Student: The target is the HicB-like antitoxin of toxin-antitoxin system domain-containing protein from Clostridia.

Target sequence: MERKSLDYYLSLKYPFKIEVLSENDGGGFFITYPDLPGCMSDGKTLEEAIAMGEDAKKAWIKARYENNMEIPEPFSSEERFNGRITLRTPKSLHKELVKAADEEGTSLNQYIIYLLSKGLKENRKYI

Starting minibinder sequence: MSELSKKEIKEEIKEMAREELDELDEIMEEYGKSLSRKDRKKLREFHEEVAKFFAELLKILKL

Predicted structure:
Amino acid sequence: MERKSLDYYLSLKYPFKIEVLSENDGGGFFITYPDLPGCMSDGKTLEEAIAMGEDAKKAWIKARYENNMEIPEPFSSEERFNGRITLRTPKSLHKELVKAADEEGTSLNQYIIYLLSKGLKENRKYI
Amino acid sequence: MSELSKKEIKEEIKEMAREELDELDEIMEEYGKSLSRKDRKKLREFHEEVAKFFAELLKILKL
């Protein structure tokens, strides 16, 4: 598979979100990129926040590119129903899940799928 | 080093890099808004240093 270039990803138009920060949060404007987890910055003015956001975006993309990691494209999330989910849980819940899976004789993954499926059924009023 | 061993080592280093960078991204996602501008910049700089470290490790090992 041929890999797309760094310049290809740097040229993509990633949507961003702007929030006005309260004085308790230091004031100014906060910028995040929904498609790039953890990619964020801020500025005292809207223009500064956008400029700093662009710098953060370039750094985020470069870090993953240099490490041969996947770089999400804008709007790629619509085709992400491939059955993969990434979870992070409190350590205590993780321990309980491992124990319960062992008691049921299943893998941790299989047990989590069971719980999710059961929970979805119980929350449904009507199909 | 055999081609199989090099492939295995390369994949392990890539997984280490993924785990560390994802952890830092998660910390930023969870706490980044509440950090000071100075601390947010420091965390971003640390993220860049970690990325450079793993990229250079692959080069040093010629992977």
């Amino acid at each position: 598979m041929e890999r797309k270039s760094l310049d290809y990803y740097l040229s993509l138009k990633y949507p961003f979100k702007i929030e006005v920060l309260s004085e308790n949060d230091g004031g100014g404007f906060f910028i995040t990129y929904p498609d790039l987890p953890g990619c964020m910055s801020d500025g005292k003015t809207l223009e500064e926040a956008i400029a700093m956001g662009e710098d953060a975006k370039k750094a985020w993309i470069k870090a993953r590119y240099e490490n041969n990691m996947e770089i999400p494209e804008p709007f790629s999330s619509e085709e992400r129903f491939n059955g993969r989910i990434t979870l992070r849980t409190p350590k205590s819940l993780h321990k309980e899940l491992v124990k319960a899976a062992d008691e049921e004789g299943t893998s941790l993954n299989q047990y989590i799928i069971y719980l999710l499926s059961k929970g979805l059924k119980e929350n449904r009023k009507y199909i | 080093m055999s081609e199989l061993s090099k492939k295995e080592i390369k994949e392990e280093i890539k997984e280490m890099a993924r785990e560390e960078l994802d952890e830092l991204d998660e910390i930023m996602e969870e706490y980044g808004k509440s950090l000071s501008r100075k601390d947010r910049k420091k965390l971003r700089e640390f993220h860049e240093e970690v990325a450079k470290f793993f990229a250079e490790l692959l080069k040093i090992l010629k992977l």

Tutor: All structures and binding changes here are computational predictions, not measurements.

Student: What do the binder replacements Lys14Glu and Glu26Arg do?

Tutor: The calculation strongly favors this mutant, so it becomes the incumbent, the design that further mutants build on. In the binder's first helix, Lys14 only grazes target Asn67 and Asn68, whereas Glu14 hydrogen-bonds to Asn68. A carboxylate is a good acceptor for an asparagine amide, which may explain the gain. Position 26 has no stable target contact either way, but its contribution cannot be separated out.

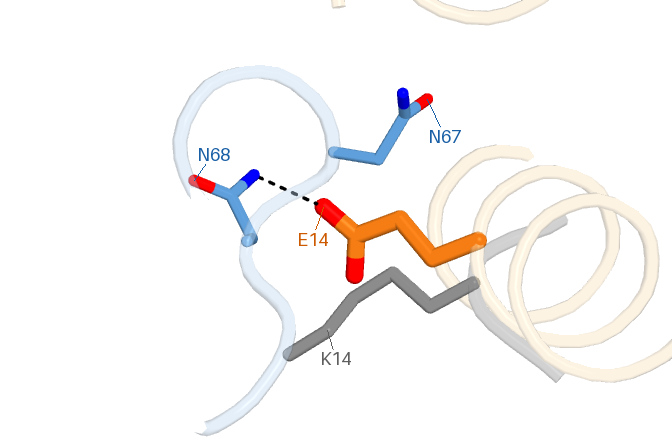
Lys14Glu beside target Asn67 and Asn68, with the old side chain gray, the new one orange and target residues blue. Dashes in these pictures mark polar contacts in a single prediction; the description keeps to bonds found in a majority of the models.

Student: What about Glu29Asp with His47Lys?

Tutor: It is strongly disfavored, and no reliable bound arrangement emerges. The incumbent's Glu29 hydrogen-bonds to the backbone of target Gly38, and its His47, in the second helix, brushes target Ala63. The shorter aspartate may reach less comfortably, though the new lysine could also be responsible.

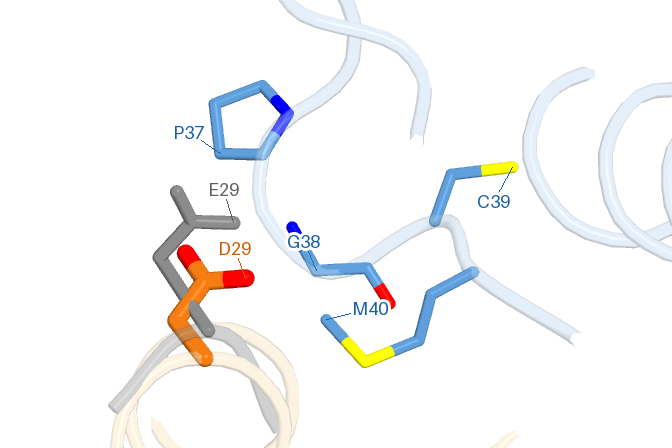
Glu29Asp, overlaid on the incumbent's pose, near target Pro37, Gly38 and Met40.

Student: And Asp22Ile with Asp25Ile?

Tutor: The calculation disfavors the pair. These first-helix aspartates form salt bridges with target Arg64, and Asp25 also hydrogen-bonds to target Trp60. Ile22 instead rests on target Met69, and Ile25 on target Pro37, Gly38 and Trp60. Hydrogen bonds to target Gly38 and Asn67 disappear too, so the added nonpolar contact apparently fails to repay the polar losses.

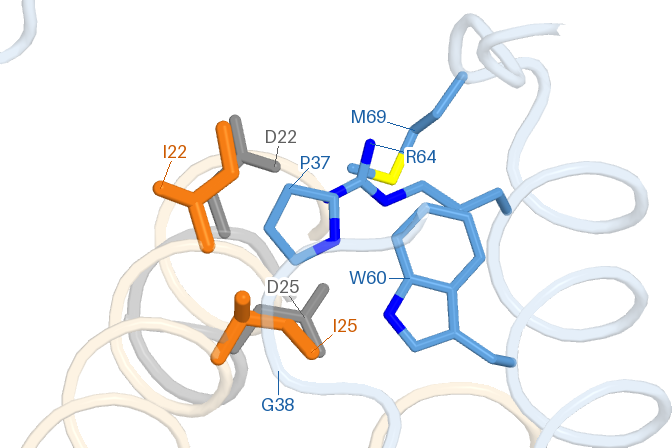
Asp22Ile and Asp25Ile with target Pro37, Gly38, Trp60, Arg64 and Met69.

Student: How does Arg18Lys with Asp39Ala fare?

Tutor: This mutant is heavily disfavored and cannot be placed on the target with confidence. In the incumbent, Arg18 lies against target Met69, while Asp39 has no lasting target contact. That leaves the cause unclear.

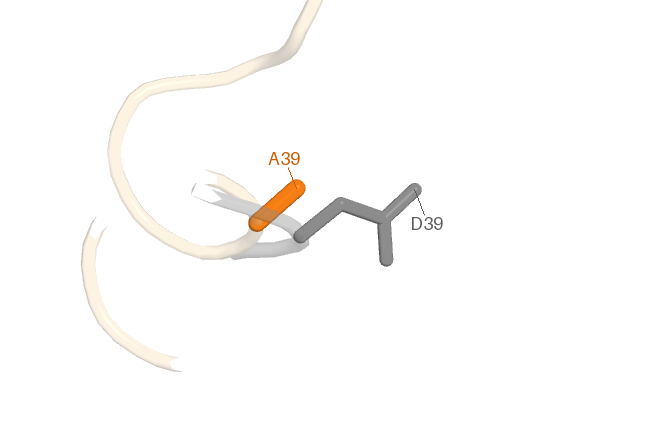
Asp39Ala, overlaid on the incumbent's pose, with no target residue near enough to draw.

Student: What happens with Lys6Arg and Asp25Ala?

Tutor: They are favored, and both enter the incumbent. Position 6 stays off the interface. Ala25 gives up the aspartate's bonds to target Trp60 and Arg64 and hardly meets the target. However, binder Leu21 gains a backbone hydrogen bond to target Arg64, and binder Lys33 settles against target Glu19 and Leu21. Perhaps a small, helix-friendly alanine lets the helix seat better than either aspartate or bulky isoleucine does.

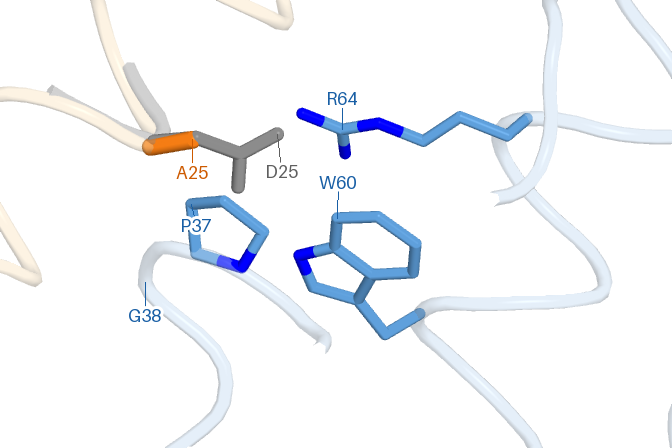
Asp25Ala with target Pro37, Gly38, Trp60 and Arg64.

Student: What of Ser5Thr, Glu11Lys, Asp39Glu and Lys62Ala?

Tutor: The calculation favors the set, and all four are carried forward. None of these positions holds a stable target contact before or after, although binder Arg44 gains a hydrogen bond to target Ser41. An indirect effect through helix stability or charge is possible, but no single replacement can take the credit.

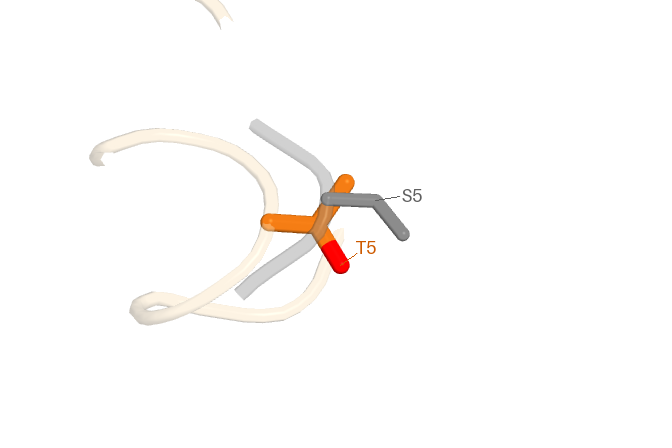
Ser5Thr, with no target residue close enough to show.

Student: And Lys10Gln, Glu14Leu, Lys33Trp and Arg44Tyr?

Tutor: That combination is strongly disfavored, with no trustworthy pose. Binder Lys10 only skims target Asn68, but the other positions have more at stake. Leucine cannot reproduce Glu14's hydrogen bond to target Asn68, tryptophan cannot keep Lys33's salt bridge to target Glu19, and tyrosine may fit poorly where Arg44 meets target Met40 and Ser41.

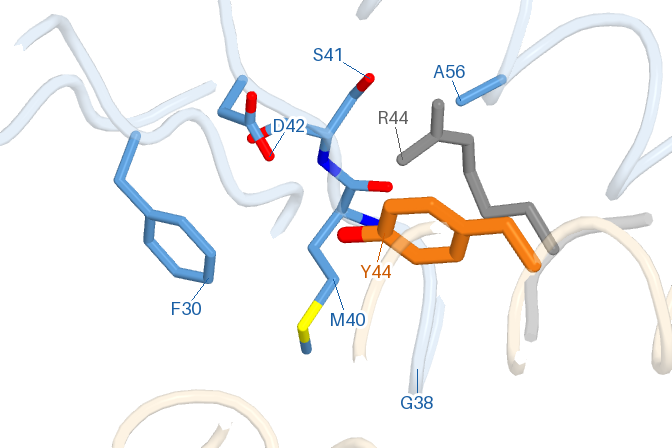
Arg44Tyr with target Phe30, Met40, Ser41 and Asp42.

Student: How about Leu43Gln with Glu49Arg?

Tutor: It is disfavored by a wide margin. Neither second-helix position steadily touches the target in either design, so direct contacts do not explain it. Nearby, binder Arg40 and Arg44 lose their packing against target Met40, and Arg44 engages target Asp55. Losing a leucine might disturb how the binder's helices support each other, but that is conjecture.

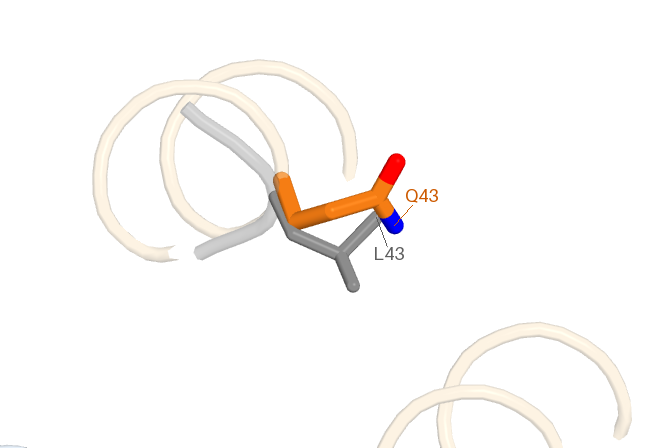
Leu43Gln, with no target residue within drawing range.

Student: What do Glu14Asp and Glu48Leu give?

Tutor: The calculation strongly disfavors them. Asp14 keeps the charge but loses the hydrogen bond to target Asn68, plausibly because it is one carbon shorter. Binder Leu48 sits against target Ala59 as the glutamate does. The incumbent's hydrogen bond from His47 to target Arg64 also goes, so the penalty may have several sources.

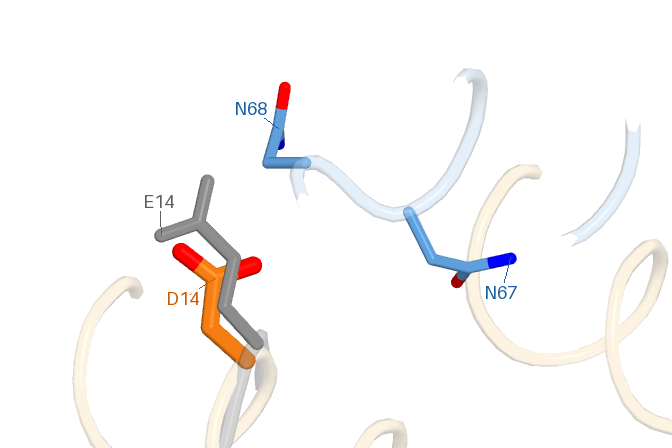
Glu14Asp beside target Asn67 and Asn68.

Student: And Leu35Met with Glu45Lys?

Tutor: The calculation is essentially indifferent, and the incumbent stays. Met35, in the loop between the binder's helices, just grazes target Asp25, while position 45 remains out of steady contact. Binder Leu58 gains packing against target Asn67 without evident benefit.

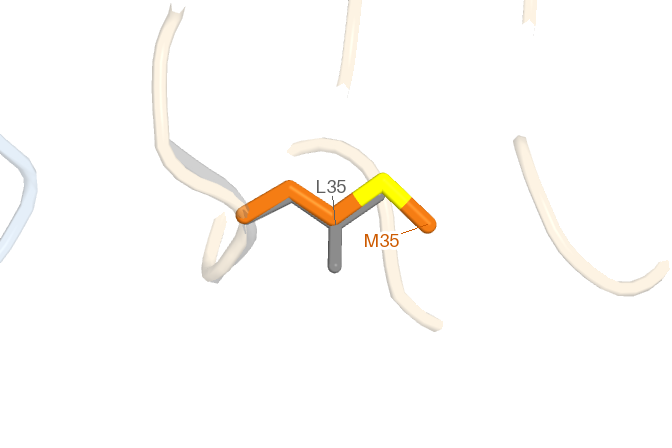
Leu35Met, with no target residue near enough to be drawn.

Student: What about Glu14Lys with Leu58His?

Tutor: This mutant is disfavored. Lys14 still lies against target Asn68, but now hydrogen-bonds to its backbone. His58 loses the leucine's faint contact with target Glu66, Asn67 and Asn68, and binder Arg44 loses its bond to target Ser41. The result fits a preference for glutamate at 14 without isolating it.

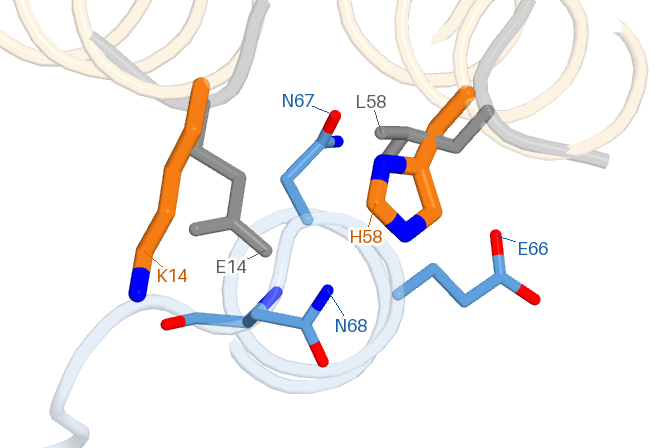
Glu14Lys and Leu58His with target Glu66, Asn67 and Asn68.

Student: How do Arg40Tyr and Glu48Trp do?

Tutor: They are sharply disfavored. Binder Arg40 lies across target Phe30 and Met40 and forms a salt bridge with target Asp42. Tyr40 hydrogen-bonds to Asp42, but loses the charge pairing and the Met40 contact. Binder Trp48 spreads from target Ala59 onto Ala63. The new aromatic contacts seem a poor exchange for an arginine facing an acidic strand residue.

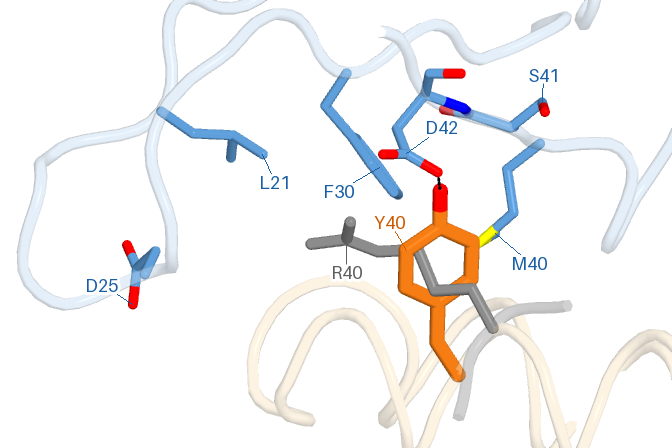
Arg40Tyr with target Phe30, Met40, Ser41 and Asp42.

Student: And Ile9Leu with Arg18Lys?

Tutor: Neither favored nor disfavored, the pair is not kept. Position 9 stays away from the target, and Lys18 rests on target Met69 as arginine does, presumably through its similar hydrocarbon stem. This casts suspicion on Asp39Ala in the earlier Arg18Lys mutant, although the surrounding sequence differs.

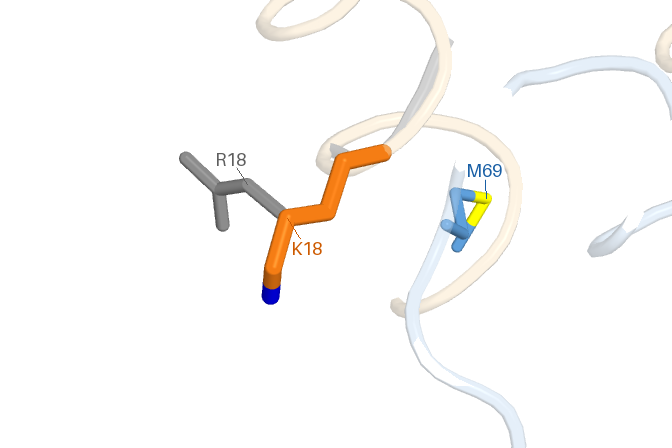
Arg18Lys beside target Met69.

Student: What comes of Ala17Thr, Glu29Gln, Glu48Phe and Leu58Ala?

Tutor: The calculation heavily disfavors them and finds no dependable pose. In the incumbent, Ala17 fits against target Asn67, Glu29 bonds to target Gly38, Glu48 meets target Ala59, and Leu58 is peripheral. Larger side chains at 17 and 48 might crowd the target's helix, but the cause is unresolved.

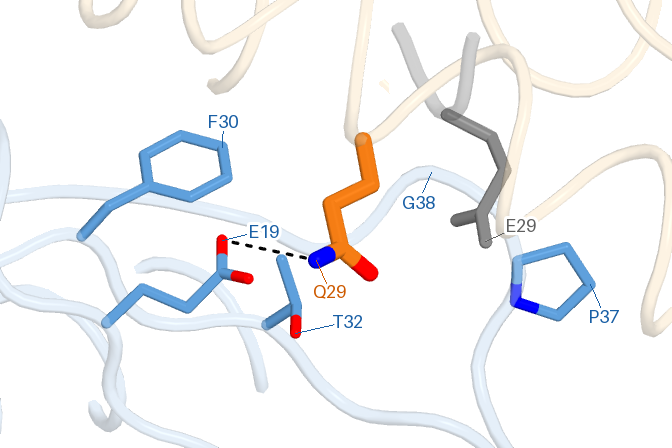
Glu29Gln with target Glu19, Phe30, Pro37 and Gly38.

Student: What about Glu14Lys, Ala25Asp, Glu29Asp and Lys33Val?

Tutor: This set is strongly disfavored, and the binder shifts on the target. Asp25 recovers its salt bridge to target Arg64, but Lys14 and Asp29 lack the hydrogen bonds to target Asn68 and Gly38. Val33 keeps contact with target Phe30 while losing target Leu21 and the salt bridge to target Glu19. The restored charge pair apparently cannot offset these losses.

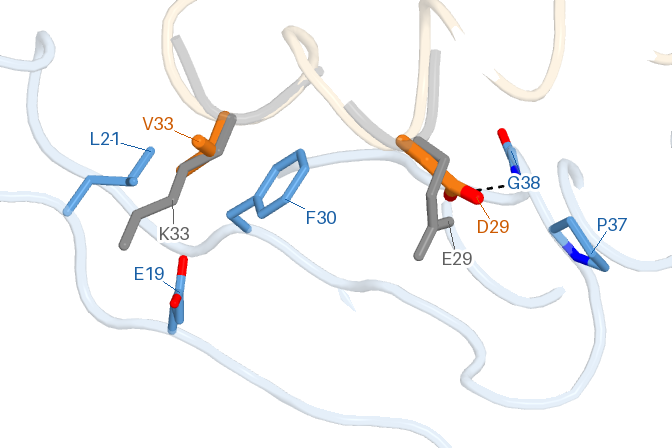
Lys33Val and Glu29Asp with target Glu19, Leu21, Phe30, Pro37 and Gly38.

Student: And Asp22Glu, Glu29Lys, Arg37Gln and Arg44Trp?

Tutor: The calculation disfavors them by a large margin, and the pose moves. Glu22 loses the salt bridge to target Arg64, and Lys29 the bond to target Gly38. Neutral Gln37 hydrogen-bonds to target Asp42, replacing arginine's salt bridges to target Asp42 and Glu48. Trp44 finds target Cys39, Ala56, Trp60 and the Met40 backbone, seemingly too little compensation.

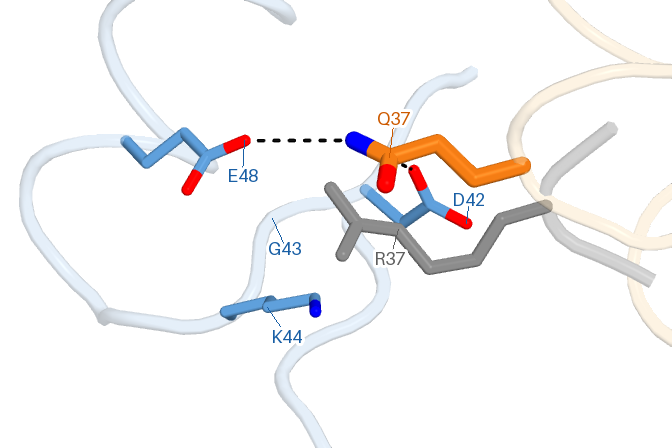
Arg37Gln with target Asp42, Gly43, Lys44 and Glu48.

Student: How do Glu29Asp, Lys33Val, Arg37Lys and Ala55Glu fare?

Tutor: They are strongly disfavored. Here Asp29 does retain the bond to target Gly38, so its shorter reach is not always limiting. However, Val33 cannot pair with target Glu19, and Lys37 keeps the salt bridge to target Glu48 but not to target Asp42. Glu55 also brings a negative charge beside target Glu66, a likely repulsion that alanine avoids.

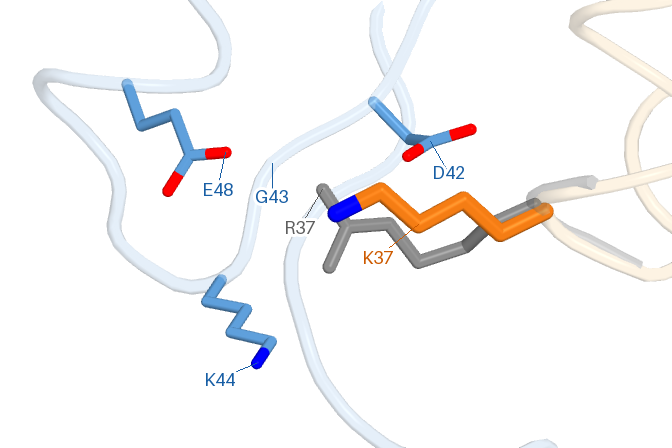
Arg37Lys with target Asp42, Gly43, Lys44 and Glu48.

Student: What about Arg37Asp with His47Tyr?

Tutor: The pair is heavily disfavored, and its placement is uncertain. Aspartate at 37 might suit nearby target Lys44, but it would face target Asp42 and Glu48, the acids that arginine pairs with. Tyrosine may also disrupt the hydrogen bond between binder His47 and target Arg64.

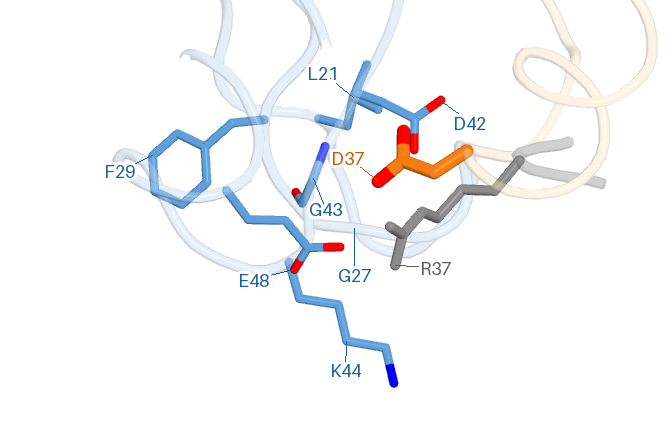
Arg37Asp, overlaid on the incumbent's pose, near target Asp42, Lys44 and Glu48.

Student: And Glu29Asp, Lys33Val, Arg44Glu and His47Lys?

Tutor: The calculation strongly disfavors this mutant and yields no convincing complex. The incumbent's residues here bond to target Gly38, Glu19, Ser41 and Arg64, respectively. All those links are at risk, and Lys47 could repel target Arg64, but the effects cannot be separated.

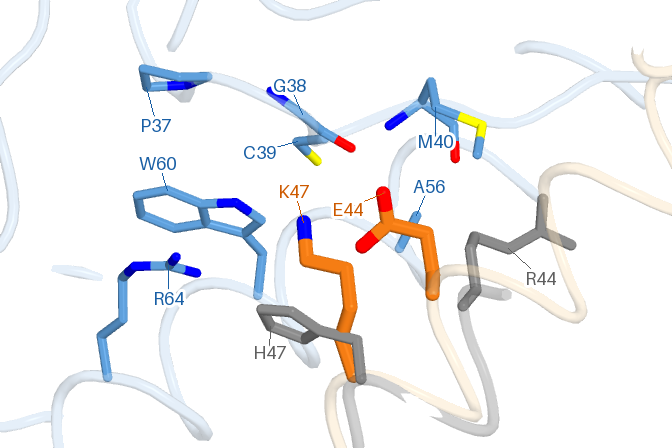
Arg44Glu and His47Lys, overlaid on the incumbent's pose, near target Met40, Ala56, Trp60 and Arg64.

Student: Which design is best overall?

Tutor: The incumbent carrying Ser5Thr, Lys6Arg, Glu11Lys, Lys14Glu, Asp25Ala, Glu26Arg, Asp39Glu and Lys62Ala. The calculation strongly favors it over the start, and its interface is predicted with confidence.

Final sequence: MSELTRKEIKKEIEEMAREELDELARIMEEYGKSLSRKERKKLREFHEEVAKFFAELLKILAL

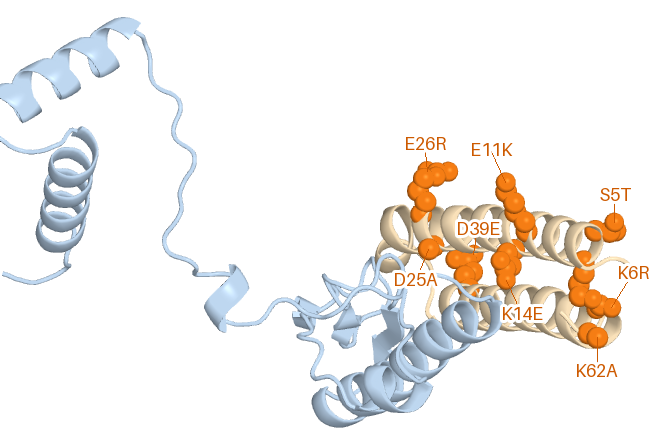
The final complex, with the target pale blue, the binder pale orange and side chains that differ from the start as orange spheres.

Student: So what does this target want from a binder?

Tutor: The predictions favor long, positive side chains facing its acidic strands: Lys33 for target Glu19, Arg37 for target Asp42 and nearby Glu48, and Arg40 for target Asp42. Lys33 and Arg40 also cover target Phe30, while binder Arg44 meets target Met40 and Ser41.

Elsewhere they favor well-placed polar partners: Glu14 for target Asn68, Glu29 for the target's Gly38 backbone, and Asp22 and His47 for target Arg64. Binder Arg18 and Leu21 supply packing against target Met69, as Met28 does against target Gly38 and Met40. Small alanines at binder positions 17, 51 and 55 fit around target Ala63, Glu66 and Asn67, and alanine appears to suit position 25.

The predictions disfavor mutants that remove or reverse those positive charges, shorten Glu14 or Glu29, put an acid beside target Glu66, or add bulky aromatics to the interface. Because the replacements come in groups, each single-position preference remains an inference.